# Side-chain edits at an antibody's interface with HypA

The target is the hydrogenase maturation nickel metallochaperone HypA from Bacillota.

Target sequence: MHEGAVCTEIIDIVSRAAAANDIRKVDEIILSVGPYSCLNPGQLNFYFEVAREGTCMAQASILVERDEALTGVSQMYIREIRGE

Starting antibody Fv, numbered sequentially along each chain: VH: EVKLVESGGGLVQPGGSLRLACATSGFTFSDYTMSWVRQPPGKALEWLGFILSQEYGYTTEYSASVKGRFTISRDNSQSSLYLQMNTLRAEDSATYYCARYSRETKNGIGYWGQGTLVTVSA VL: DIVMTQSPSSLAVSAGEKVTMNCKSSQSIVIPLNGHNILAWYQQKPGQSPKLLIYWASTRASGVPDRFTGSGSGTDFALTISSVQAEDLAVYYCKQNFLGETFGGGTKLEIK

Structure prediction before any mutation:
């Protein structure tokens, strides 16, 4: 799975969650991935910089954490959104 | 002024190896994502891959056509970009361009070097 | 990979004429939430390296004359030169960087 495609999904999920919780400015997004995920955090954030522009995430970054309970190589979830 | 100057091109036999260099000046090299793009004579441009800036951890991405044979690296202390080409084939004959991404162009390629010619021939 | 198809392969026009060249992507390259199309146009004059003309489908890079206009959305894009000048003799390439990076095959513009 290409990091650009993951960015598109993250933005969709976070924008809906931010709206539902009255978060107007997202500062950080915590993404949990499985221990064998090939997802590259640097490449993810490189593509995210363009995709976040004009959104409530315009100044946010994505932190990638490993979660050993995730067994699929492409399995991932947003653990936390930090913002105001 | 941004300057990108490629070197190291030349004639090489099939199966051989060659290392290209790109000397840069006029900007803080470690702040920028860098790329190699090639163009066979009379043909279209082909993106080969990039190496990310310091902010994104200096990791690399490659096109399918060169993955496993070519390696992009950088020496930030010398402001230089490199392309190591192994197991060269006739279809690798091209002018090879060093390219710099820019935030001003929304993380697209904004600057190009003059190119260095690689000819793979027996 | 996203395939970029340019048409026509070449064309020739007289100075002062309007030209339009097309670029089509094999899948959509628009970012849904902000609406930006991740497409660039490059100009390559004979014997020179490429130069950026347009990014985000329609935004001119610094120093690019107003006669160059990018348009289109989704999968269908165009570059228009409203009044062709002698110095516009070049090959024009589109490029996507939505999913990886892919150049089109180019459109060669000649001036009669």

All structures and binding effects described here are computed predictions, not measurements.

## CDR-H3 and CDR-L3

The first mutant carries heavy-chain N107Y. In the starting design, our initial template, this asparagine rests against target F46 and V50 and hydrogen-bonds to target E49. Following the edit, the antibody is predicted to bind about as strongly as before, so the template stays.

The tyrosine lies against target F46, Y47 and V50 and bonds to the backbone of F46 and Y47. However, heavy-chain T33 and Y101 lose touch with target F46, and the salt bridge to target E49 passes from heavy-chain R103 to K106. Gains and losses probably cancel.

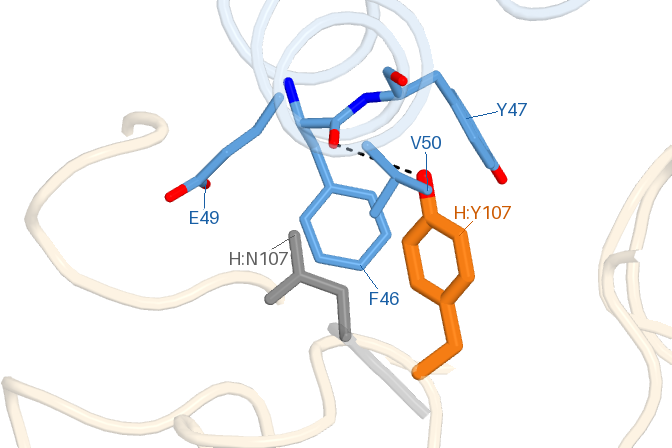
Heavy-chain N107Y with target F46, Y47, E49 and V50; close-ups show the old side chain in gray, the new in orange and target residues in blue. Here and below, any dashes link polar atoms that lie close in one sampled model; only those that persist from model to model count as bonds in the text.

Light-chain L99D replaces a leucine that leans on target H2. With this edit, predicted recognition of the target improves greatly, and the mutant becomes the template.

The aspartate sits against target H2 and G4, hydrogen-bonding to H2 and the G4 backbone. Nearby, light-chain F98 reaches target T8 and the light-chain G100 backbone bonds to target Y47, although heavy-chain E61 loses its bonds to target H2 and Y47. A short carboxylate plausibly suits the start of a helix, where backbone NH groups need partners.

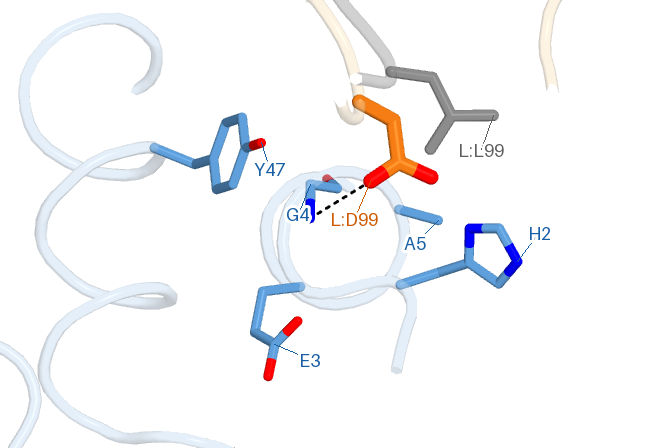
Light-chain L99D with target H2, E3, G4, A5 and Y47.

## CDR-H2 and the helix around target F46

Heavy-chain Y56R changes a tyrosine that covers target G42, N45 and F46 and hydrogen-bonds to target E49. The predicted outcome is a loss of binding, and the template keeps its tyrosine.

Arginine forms a salt bridge with target E49, but gives up F46 and comes close to the positive target R52. Lost packing and repulsion may outweigh the new charge pair.

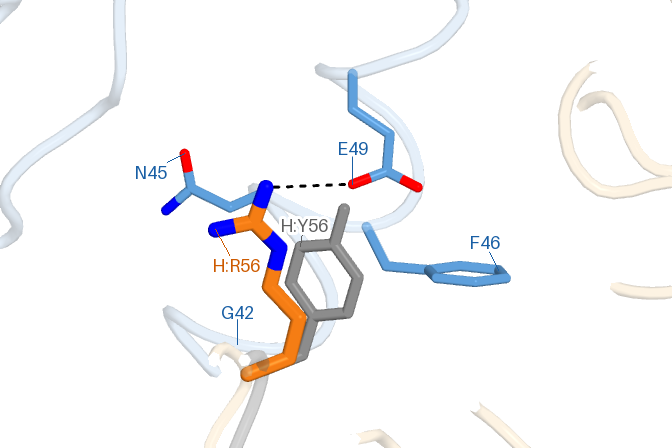
Heavy-chain Y56R with target G42, N45, F46 and E49.

Heavy-chain Y56Q puts a neutral amide in place of the same ring. Relative to the template, modelled binding deteriorates, so the edit is dropped.

Glutamine keeps the bond to target E49 and touches G42 and F46, but misses N45. Light-chain F98 also leaves target T8. Neither replacement spans the whole patch, which suggests that the ring's breadth matters.

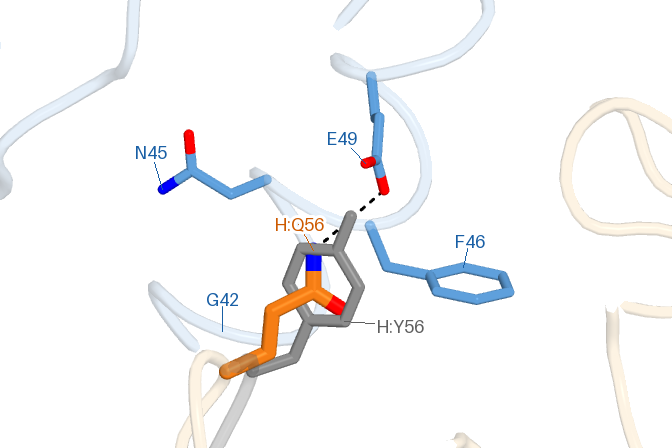
Heavy-chain Y56Q with target G42, N45, F46 and E49.

Heavy-chain F50R replaces a phenylalanine that, in this template, lies against target Q43 and F46. The mutant is predicted to perform better against the target and becomes the new template.

Arginine retains the contact with target F46 and adds hydrogen bonds to Q43 and Y47. Heavy-chain T59 also gains bonds to target Q43, while heavy-chain N107 loses its bond to target E49 and light-chain W56 leaves target E53. The likely advantage is a side chain that packs with its stem and bonds with its tip.

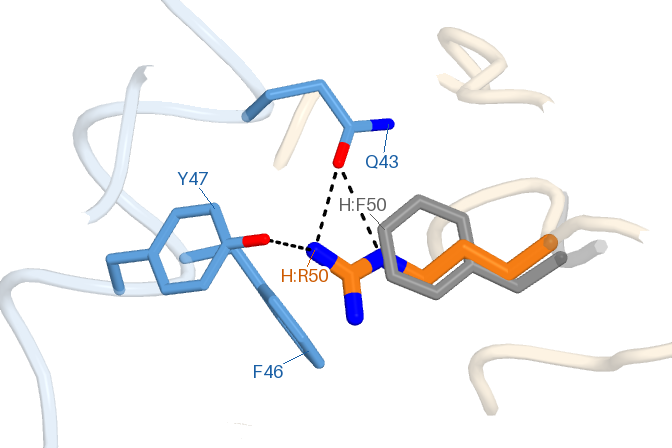
Heavy-chain F50R with target Q43, F46 and Y47.

## CDR-L3 and CDR-L1

Light-chain F98Q alters the ring resting on target T8. This mutant shows a predicted loss of affinity and is set aside.

Glutamine hydrogen-bonds to target T8, and other contacts are unchanged. Polar groups must shed water to pair up, so that bond may be worth less than the ring's packing.

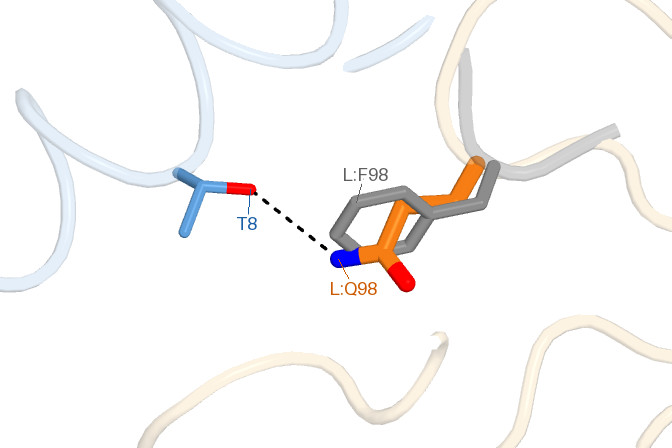
Light-chain F98Q with target T8.

Light-chain N34K replaces an asparagine that hydrogen-bonds to the backbone of target V50, A51 and E53. Following the edit, the antibody is expected to bind far more weakly, so asparagine stays.

Lysine finds no lasting partner, and neighbouring light-chain L33 loses target I11 and T55. Gains elsewhere, including a salt bridge from heavy-chain K106 to target E49, apparently cannot compensate. The backbone at this helix end probably needs a short, precisely placed amide.

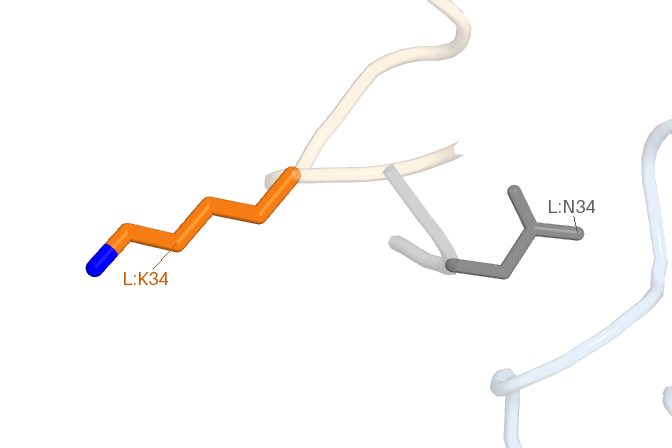
Light-chain N34K, with the old binder laid onto the new pose and no target residue near enough to draw.

## CDR-H3 and CDR-H1

Heavy-chain G108S adds a side chain at a position with no stable contact to the target. Once this edit is made, predicted recognition improves, and the template takes it up.

Serine makes no stable contact either, but heavy-chain N107 regains its bond to target E49, and light-chain W56 returns to target E53. Direct contacts do not explain the gain; serine may steady the loop by being less flexible than glycine.

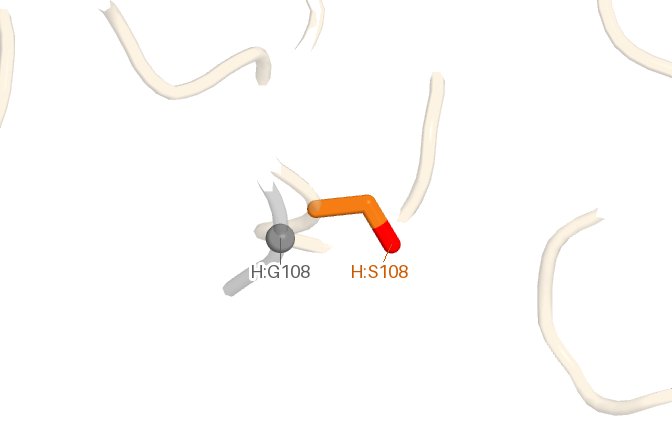
Heavy-chain G108S, with no target residue near enough to draw.

Heavy-chain R103K exchanges an arginine that forms a salt bridge with target E49. The computed outcome is no real change in binding, and the template retains arginine.

Lysine makes the same bridge, suggesting that positive charge matters more here than the shape of the group carrying it.

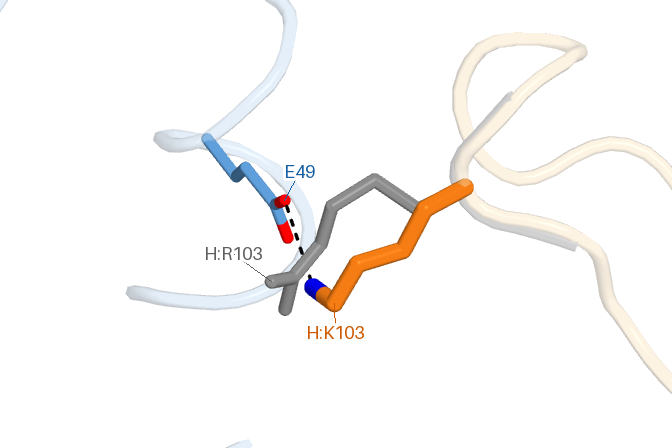
Heavy-chain R103K with target E49.

Heavy-chain T33K replaces a small residue touching target F46. Compared with the template, predicted binding weakens, and the edit is not kept.

Lysine still touches target F46 and adds a salt bridge to E49, but heavy-chain R103 now sits near the like-charged target R52. Since target E49 already has a charged partner, another may simply crowd the area with positive charge.

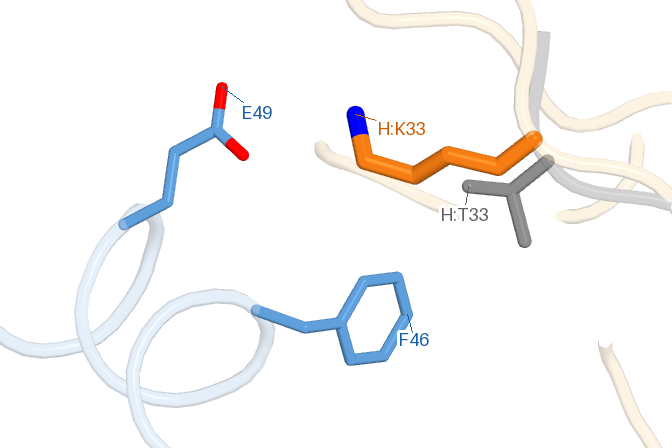
Heavy-chain T33K with target F46 and E49.

## CDR-L3 and the target's N-terminus

Light-chain D99Y changes the aspartate bonded to target H2 and the G4 backbone. Against the target, this mutant is predicted to perform far worse than the template, and it is discarded.

Tyrosine merely rests on target H2, as the original leucine does. Heavy-chain E61 regains a bond to target H2, but that seems a poor substitute for the aspartate's hold on the helix start.

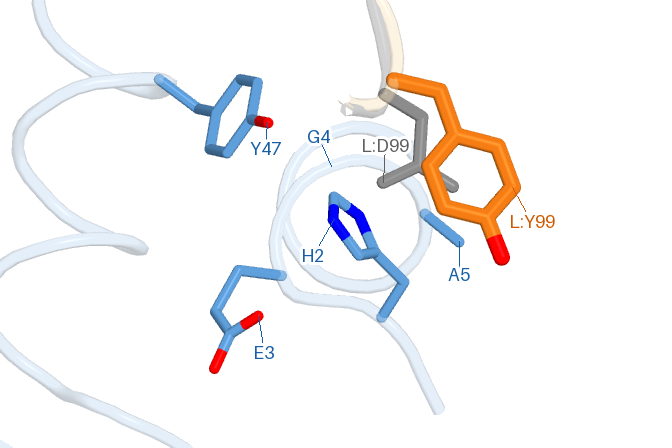
Light-chain D99Y with target H2, E3, G4, A5 and Y47.

Light-chain D99S trades the same aspartate for a small hydroxyl side chain. The mutant shows a large predicted loss of affinity, so aspartate remains.

Serine hydrogen-bonds to target H2 but loses the packing and the bond to the G4 backbone. Polarity alone appears insufficient: of the residues tried here, only aspartate carries a negative charge and engages target G4.

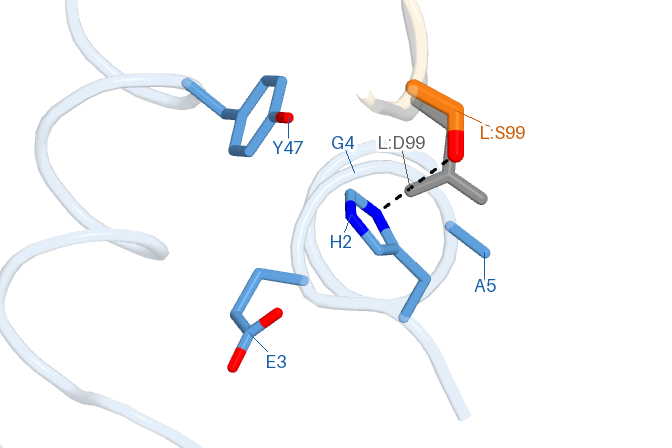
Light-chain D99S with target H2, E3, G4, A5 and Y47.

## CDR-L1 and CDR-H2

Light-chain I31G removes a side chain that sits against target A51. Following the edit, the antibody is predicted to bind more weakly, and the template is unchanged.

Glycine has no persistent contact, although light-chain P32 picks up target I11. Lost hydrophobic packing, a looser loop or both could account for the decline.

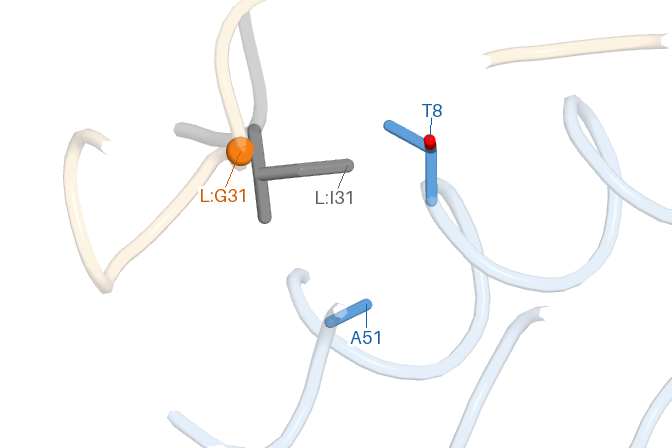
Light-chain I31G with target T8 and A51.

Heavy-chain R50D reverses the charge of the residue that bonds to target Q43 and Y47 and lies on F46. Should this edit be made, recognition is expected to deteriorate sharply, so arginine is retained.

Aspartate holds none of those contacts. Heavy-chain L52 also loses target G42, and heavy-chain T59 its bond to target N40. Aspartate is probably too short and polar to fill the space that phenylalanine or arginine occupies.

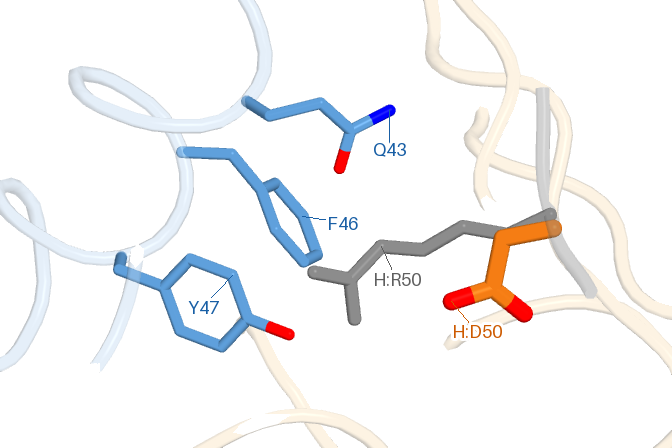
Heavy-chain R50D with target Q43, F46 and Y47.

Light-chain N34R revisits the asparagine bonded to the backbone of target V50, A51 and E53. The predicted outcome is a large loss of binding, and the edit is left out.

Arginine, like lysine, fails to settle on the target, though heavy-chain K106 gains contact with target V50 and E53. Arginine is rich in hydrogen-bond donors, so its length or charge is the likelier problem.

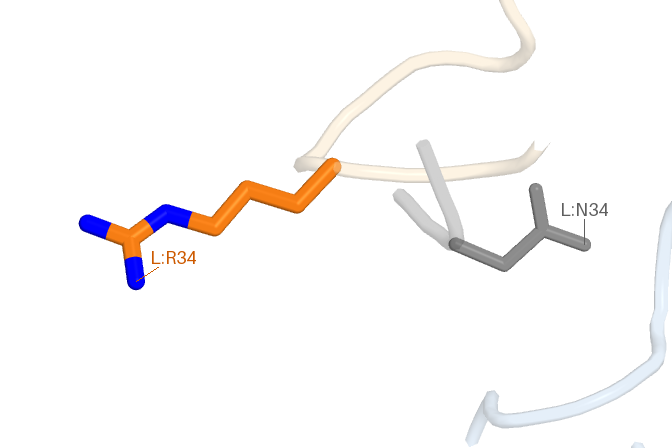
Light-chain N34R, with the old binder laid onto the new pose and no target residue near enough to draw.

## The whole interface

The best design combines light-chain L99D with heavy-chain F50R and G108S. It is predicted to bind far better than the starting design, and its interface is modelled with confidence.

Final sequence: VH: EVKLVESGGGLVQPGGSLRLACATSGFTFSDYTMSWVRQPPGKALEWLGRILSQEYGYTTEYSASVKGRFTISRDNSQSSLYLQMNTLRAEDSATYYCARYSRETKNSIGYWGQGTLVTVSA VL: DIVMTQSPSSLAVSAGEKVTMNCKSSQSIVIPLNGHNILAWYQQKPGQSPKLLIYWASTRASGVPDRFTGSGSGTDFALTISSVQAEDLAVYYCKQNFDGETFGGGTKLEIK

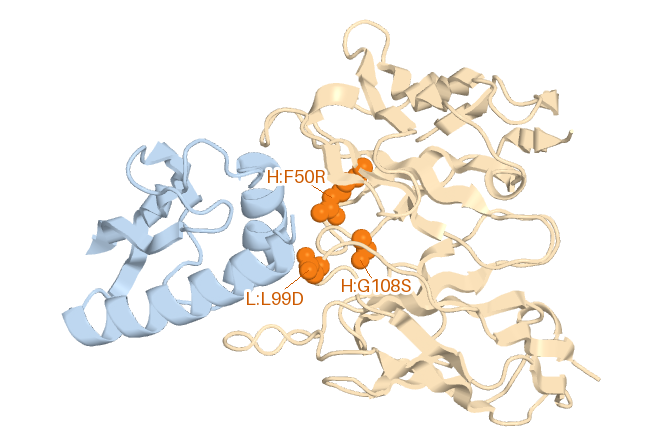
The final complex, with the target in pale blue, the binder in pale orange and side chains that differ from the start as orange spheres.

The predictions favor short side chains that bond to the target's backbone at helix ends: aspartate at light-chain 99 for target G4 and nearby H2, and asparagine at light-chain 34 for target V50, A51 and E53. Around target F46, they favor residues that both pack and hydrogen-bond, namely arginine at heavy-chain 50 and tyrosine at heavy-chain 56.

In supporting roles, they prefer isoleucine at light-chain 31, serine at heavy-chain 108 and phenylalanine at light-chain 98, although that ring's contact with target T8 does not persist in the final model. Arginine and lysine serve about equally at heavy-chain 103.

They argue against long cations at light-chain 34, aspartate at heavy-chain 50, extra positive charge near target E49 from heavy-chain 33 or 56, and any edit at light-chain 99 that gives up the target G4 backbone.